Biochemist: The target is a DUF2279 domain-containing protein from Bacteroidota, possibly just one domain of it: MKLFAATLLFFSLTIQAQERSSDNKKWRLTKNKVWTGGLVFLAGSAKGFNETLQFNYRIFEKTFPGANDQWFDPKKSWRNKYEGGLPDNGPKFFLSTSVLVMFTDQYHLNNFLQRSALISALVIKIGEGKKPFKHYLLDLVYYTACYQAGFSALYYPFTSRNYK

The starting antibody Fv, with its heavy (HC) and light (LC) chains each numbered sequentially, is: VH: EVQLQESGAELMKPGASVKISCKATGYIFTLFLTEWIKQRPGHSLEWIGEIFAKNGETYYNEKVKGKVTFTADASSNTAYMQLSSLTSEDSAVYYCAREAYYLDYWGQGTTLTVSS VL: DIELTQSPATLSVTPGDSVSLSCRASQSIFNTLHWYQQKSHESPRLLIKYAKTLESGIPSRFSGSGSGTDFTLSINSVETEDFGVYFCQQSYSSPLTFGGGTKLDIK

Structural biologist: Every structure and change in binding here is a prediction, with nothing measured.

Biochemist: The first trial combines HC L31D, F32Y and A100T. In CDR-H1, Leu31 rests against target Trp78 and hydrogen-bonds to it through its backbone, while Phe32 meets target Arg79 and Leu86. Ala100 in CDR-H3 grazes that same pair. Is binding enhanced?

Structural biologist: No, it is predicted to be essentially unaltered. Asp31 still touches Trp78 but lacks the hydrogen bond, Tyr32 keeps the old ring's partners, and Thr100 stays peripheral. The starting design remains the parent.

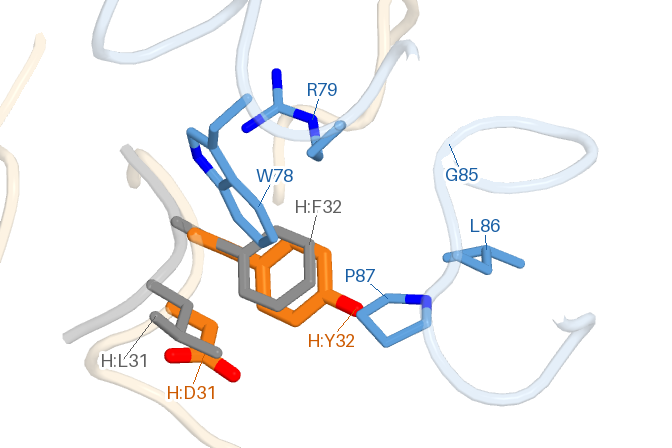
HC F32Y and L31D near target Trp78, Arg79 and Leu86, with old side chains gray, new ones orange and target residues blue. In every panel, a dashed line is a polar contact in that particular model; the text goes by what most predictions agree on, which may be fewer bonds.

Biochemist: HC Tyr102 in CDR-H3 hydrogen-bonds to the backbone of target Gly84. Does Y102F make a better or a worse binder?

Structural biologist: Neither; the prediction stays comparable, and the parent stands. Without the hydroxyl, Phe102 has no lasting contact with the target, so that bond seems dispensable.

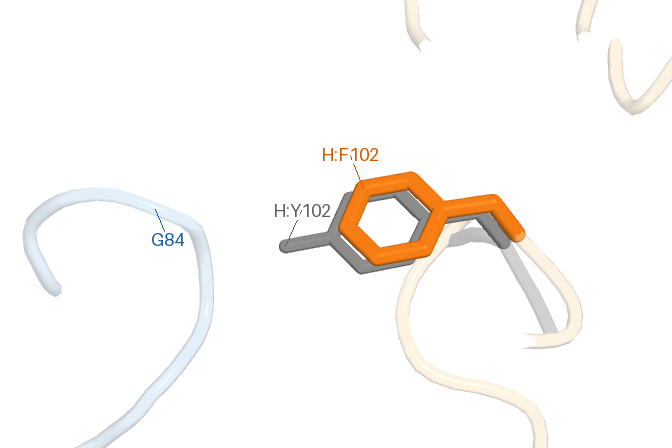
HC Y102F beside target Gly84.

Biochemist: Next come HC L31G and F52Y with LC S93E. HC Leu31 contacts target Trp78, HC Phe52 in CDR-H2 lies against target Lys75, and LC Ser93 in CDR-L3 brushes target Glu61, Pro65, Ala67 and Asp69. How well does this variant bind?

Structural biologist: Probably less well than the parent. The model cannot place it reliably, so its contacts are unknown. Glycine removes a packing surface, and glutamate would bring negative charge near Glu61 and Asp69, but neither can be singled out.

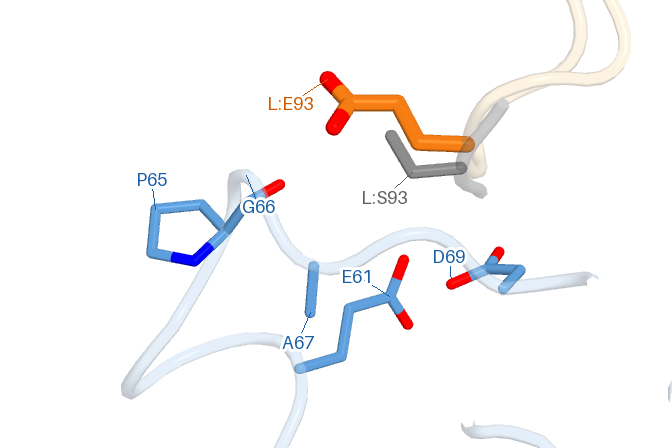
LC S93E with target Glu61, Pro65, Ala67 and Asp69.

Biochemist: LC Thr32 in CDR-L1 only just reaches target Gln70. What does T32Q do to binding?

Structural biologist: It strengthens predicted binding, and this becomes the parent. Gln32 hydrogen-bonds to target Asn68 and Gln70 and also lies against the latter. Its longer side chain probably bridges a gap that threonine cannot, and amides pair well because each can both donate and accept hydrogen bonds.

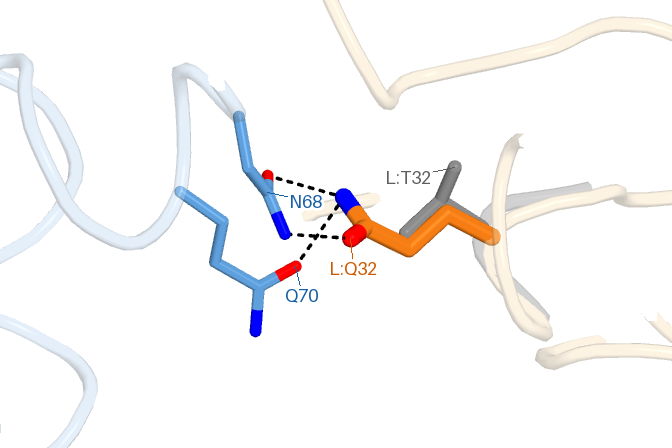
LC T32Q with target Asn68 and Gln70.

Biochemist: Now HC G56D with LC Y92F and S93R. HC Gly56 in CDR-H2 makes no regular contact, and LC Ser93 only light ones. LC Tyr92 in CDR-L3 covers target Gly66, Ala67 and Asn68, hydrogen-bonds to the Gly66 backbone, and pairs backbone to backbone with target Asp69. What is your verdict?

Structural biologist: Favourable; predicted binding goes up, and all three edits join the parent. Arg93 lies along target Glu61 and Pro65 and hydrogen-bonds to the Glu61 backbone. Phe92 gives up only the Gly66 bond, while Asp56 stays clear of the target. Arginine's reach and charge plausibly suit this acidic neighbourhood, though this trial cannot apportion credit.

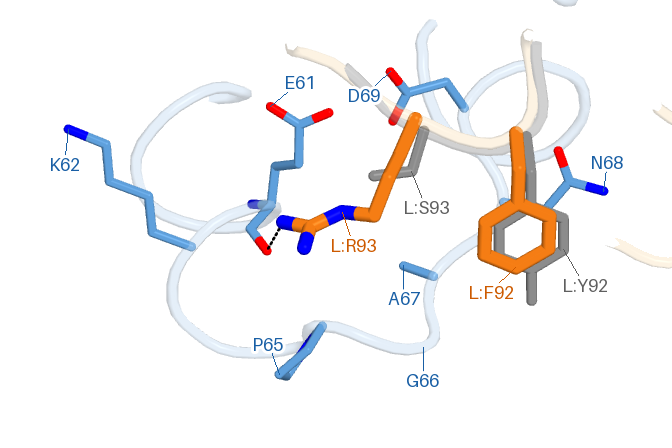
LC Y92F and S93R along target Glu61 and Pro65 through Asp69.

Biochemist: LC Ser94 in CDR-L3 hydrogen-bonds to target Glu61 and Asp69 through its backbone, and to Asp69 through its hydroxyl. Does S94K enhance binding?

Structural biologist: No, predicted binding is greatly diminished, and no trustworthy arrangement of the complex emerges. Lysine might look attractive beside acidic residues, but it probably cannot fit where a small serine makes close hydrogen bonds.

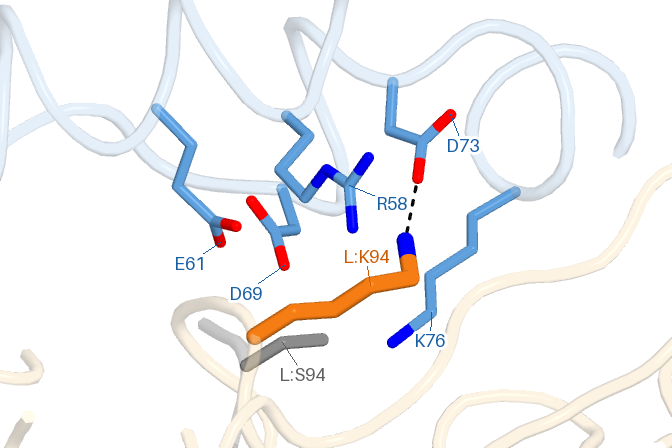
LC S94K among target Arg58, Glu61, Asp69, Asp73 and Lys76.

Biochemist: Take HC F52I with LC F30Y and Y50R. HC Phe52 leans on target Lys75, LC Phe30 in CDR-L1 skims target Asn68, and LC Tyr50 in CDR-L2 hydrogen-bonds to target Gln70. A better binder or a worse one?

Structural biologist: A worse binder, by prediction. Ile52 still meets Lys75 and Tyr30 remains marginal, but Arg50 has no stable partner, and LC Gln32 also loses its hydrogen bond to Gln70. Poorer bonding to Gln70 is a plausible cause, although the edits are not separated.

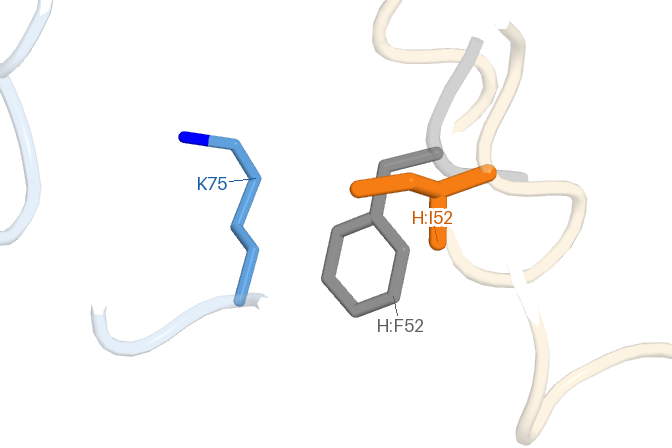
HC F52I against target Lys75.

Biochemist: Then HC Y59S with LC Y50D and F92L. HC Tyr59 in CDR-H2 lies against target Arg58, LC Tyr50 bonds to target Gln70, and LC Phe92 covers target Gly66 through Asn68. How does the binder fare afterwards?

Structural biologist: It probably binds far less well. Ser59 hydrogen-bonds to Arg58, but Asp50 disengages, and Leu92 keeps only Asn68 and the backbone bond to target Asp69. The salt bridge from HC Glu50 to Arg58 also goes, as does the bond from LC Arg93 to target Glu61. Losing these broad aromatic surfaces together may loosen several parts of the interface.

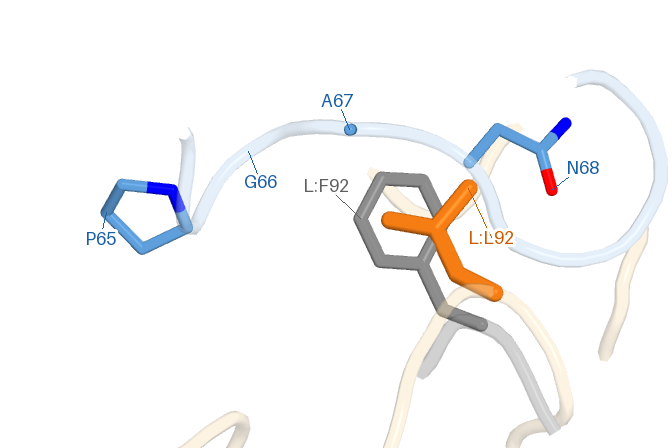
LC F92L beside target Pro65, Gly66, Ala67 and Asn68.

Biochemist: LC Arg93 lies along target Glu61 and Pro65 and bonds to the Glu61 backbone. What does R93M do?

Structural biologist: It weakens binding in the model. Met93 touches both residues but makes no hydrogen bond. That suggests length alone is insufficient, and that arginine's charged, hydrogen-donating tip contributes.

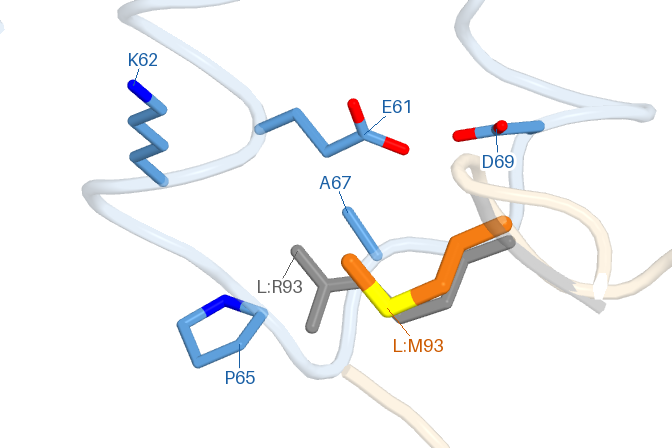
LC R93M with target Glu61, Lys62 and Pro65.

Biochemist: In the current parent, HC Leu31 simply rests against target Trp78. What verdict would you give L31W?

Structural biologist: Favourable; computed binding rises, making this the new parent. Trp31 keeps Trp78 and extends to target Pro87. Its large indole probably covers more of this nonpolar patch, since both tryptophan and proline rings pack well against aromatics.

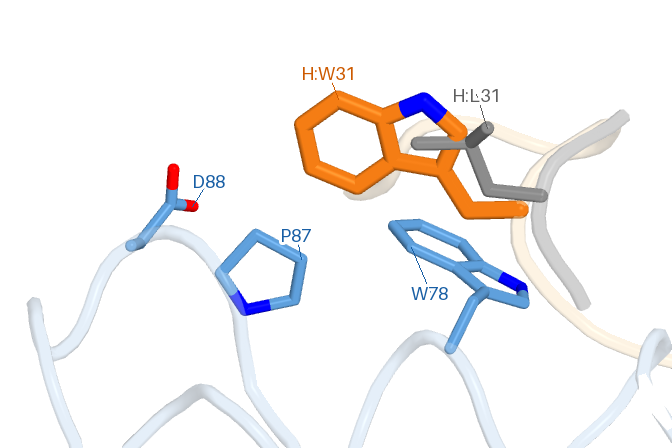
HC L31W with target Trp78, Pro87 and Asp88.

Biochemist: LC Gln32 currently hydrogen-bonds to target Asn68. Is binding enhanced by Q32K?

Structural biologist: No, the prediction is essentially unaltered, so glutamine stays. Lys32 drops that bond but lies against target Gln70, as LC Tyr50 now does too. Since glutamine and lysine both do well where threonine falls short, reach may matter more than a particular bond.

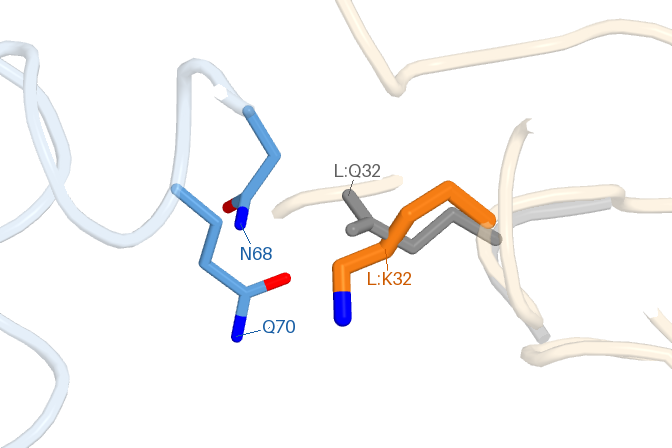
LC Q32K near target Asn68 and Gln70.

Biochemist: HC Glu50 in CDR-H2 forms a salt bridge with target Arg58. Does E50Q give a better or a worse binder?

Structural biologist: Neither; modelled binding is comparable, and the parent is kept. Gln50 hydrogen-bonds to Arg58, while HC Glu99 gains a salt bridge to target Lys76. A neutral polar partner seems sufficient here, perhaps helped by that compensation.

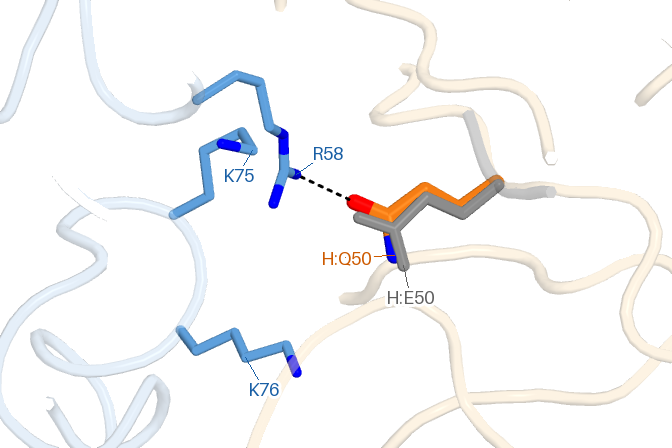
HC E50Q with target Arg58, Lys75 and Lys76.

Biochemist: Consider HC F32R and Y59F with LC F92Y. HC Phe32 contacts target Arg79 and Leu86, HC Tyr59 meets target Arg58, and LC Phe92 covers target Gly66 through Asn68. How well does it bind after these?

Structural biologist: Probably much less well. Phe59 keeps Arg58, and Tyr92 recovers its original bond to Gly66. Arg32, however, abandons the ring's packing and puts positive charge next to Arg79. HC Trp31 also loses target Pro87, and HC Leu33 and Phe52 lose target Lys75. Repulsion is my leading suspect, though F32R is not tested alone.

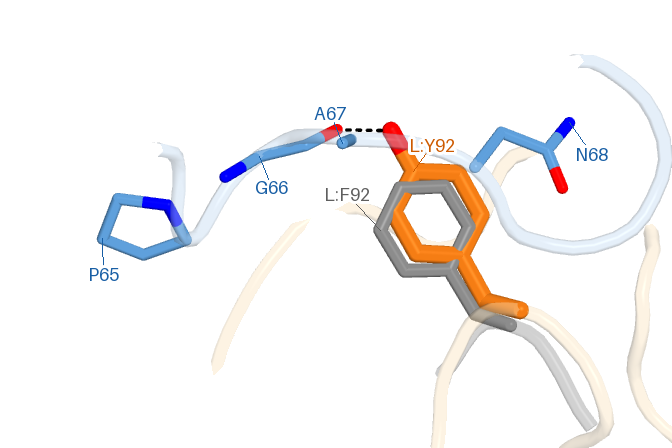
LC F92Y alongside target Pro65 through Asn68.

Biochemist: Next are HC Y59I, E99Y and Y101R. Tyr59 meets target Arg58. In CDR-H3, Glu99 touches target Lys76 and salt-bridges to target Arg79. Tyr101 nestles among target Gln70, Lys76, Arg79 and Gly85, hydrogen-bonding to Lys76 and target Asn80. What happens to binding?

Structural biologist: It is predicted to weaken sharply. Ile59 still touches Arg58, but the bridge from HC Glu50 to it disappears. Tyr99 keeps Lys76 without bridging to Arg79. Arg101 shifts toward target Gly84 and Gly85, close to the like charge of target Lys92. Removing an acid and adding a base probably suits this basic surface poorly.

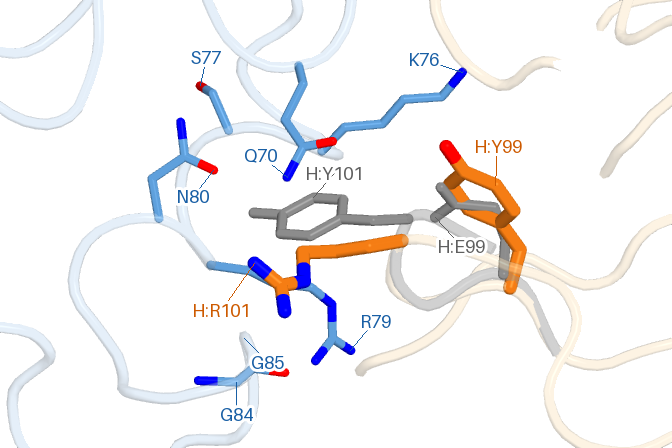
HC Y101R and E99Y with target Gln70, Lys76, Arg79, Asn80, Gly84 and Gly85.

Biochemist: What about HC R98I and A100F with LC F92Q? In CDR-H3, Arg98 grazes target Leu86 and Ala100 grazes target Arg79. LC Phe92 covers target Gly66 through Asn68 and bonds to the backbone of target Asp69. Your verdict?

Structural biologist: Strongly unfavourable; predicted binding falls a long way. The complex is too uncertain for contacts to explain why. The HC edits might distort CDR-H3, or glutamine might poorly replace the flat ring at LC 92.

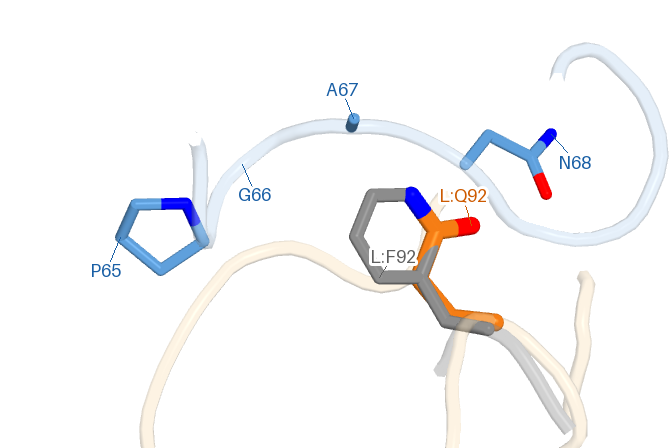
LC F92Q near target Pro65, Gly66, Ala67 and Asn68.

Biochemist: LC Arg93 now hydrogen-bonds to the backbones of target Glu61 and Pro65 while lying against both. Does R93P enhance binding?

Structural biologist: No, it is greatly diminished in the prediction. Pro93 makes only glancing contacts, and HC Tyr101 loses its hold on target Lys76. Proline gives up the packing that methionine preserves as well as the bonds, and its rigid ring may strain the loop between LC Phe92 and Ser94.

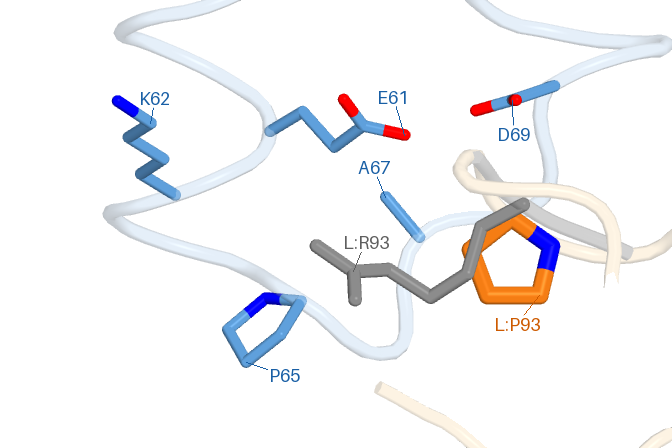
LC R93P with target Glu61, Pro65, Ala67 and Asp69.

Biochemist: HC Tyr101 sits among target Gln70, Lys76, Arg79 and Gly85, with hydrogen bonds to Lys76 and target Asn80. Is Y101L a better or a worse binder?

Structural biologist: Neither; it is predicted to stay comparable, so tyrosine remains. Leu101 loses those bonds but still touches Gln70, Lys76 and Arg79, and its backbone bonds to Gln70. HC Tyr102 engages target Gly84, while HC Trp31 slips off target Trp78. The interface apparently adjusts, suggesting that filling this site matters more than the hydroxyl does.

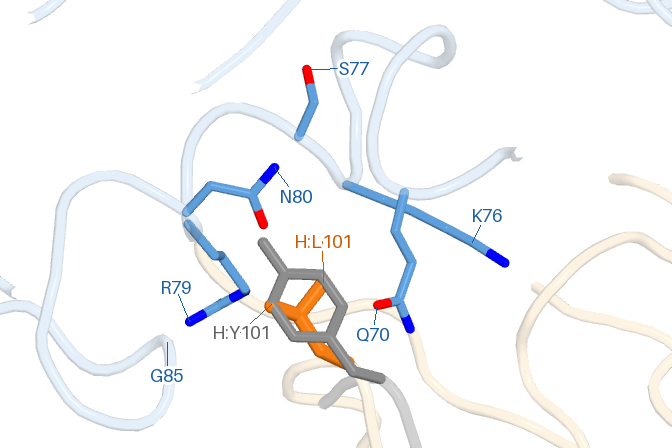
HC Y101L among target Gln70, Lys76, Arg79, Asn80 and Gly85.

Biochemist: Which design comes out best overall?

Structural biologist: The one carrying HC L31W and G56D with LC T32Q, Y92F and S93R. It is predicted to bind far better than the starting design, with a confidently modelled interface.

Its sequence is: VH: EVQLQESGAELMKPGASVKISCKATGYIFTWFLTEWIKQRPGHSLEWIGEIFAKNDETYYNEKVKGKVTFTADASSNTAYMQLSSLTSEDSAVYYCAREAYYLDYWGQGTTLTVSS VL: DIELTQSPATLSVTPGDSVSLSCRASQSIFNQLHWYQQKSHESPRLLIKYAKTLESGIPSRFSGSGSGTDFTLSINSVETEDFGVYFCQQSFRSPLTFGGGTKLDIK

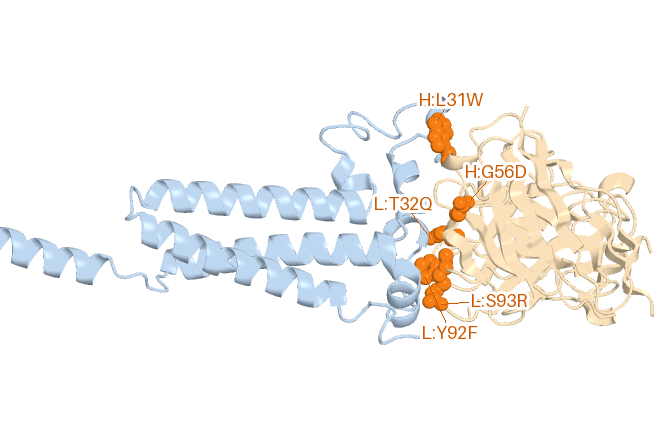
The whole final complex, with the target pale blue, the binder pale orange and side chains that differ from the start as orange spheres.

Biochemist: So what does this target want from a binder?

Structural biologist: On the LC side, the predictions favor an aromatic at 92 over target Gly66 through Asn68, arginine at 93 bonding to the target's backbone at Glu61 and Pro65, and a small serine at 94 beside target Asp69. A long polar side chain at LC 32, along with LC Tyr50, suits target Asn68 and Gln70.

On the HC side, they favor tryptophan at 31 against target Trp78 and Pro87, an aromatic at 32 by target Arg79 and Leu86, and tyrosine or leucine at 101. The best design meets target Arg58, Lys75, Lys76 and Arg79 with packing from HC Leu33, Phe52 and Tyr59 and with the acids HC Glu50, Glu57 and Glu99, though glutamine serves at 50.

Avoid lysine at LC 94 and methionine or proline at LC 93. On the less certain evidence of combined edits, also avoid positive charge at HC 32 or 101, charged replacements for LC Tyr50, and losing the ring at LC 92.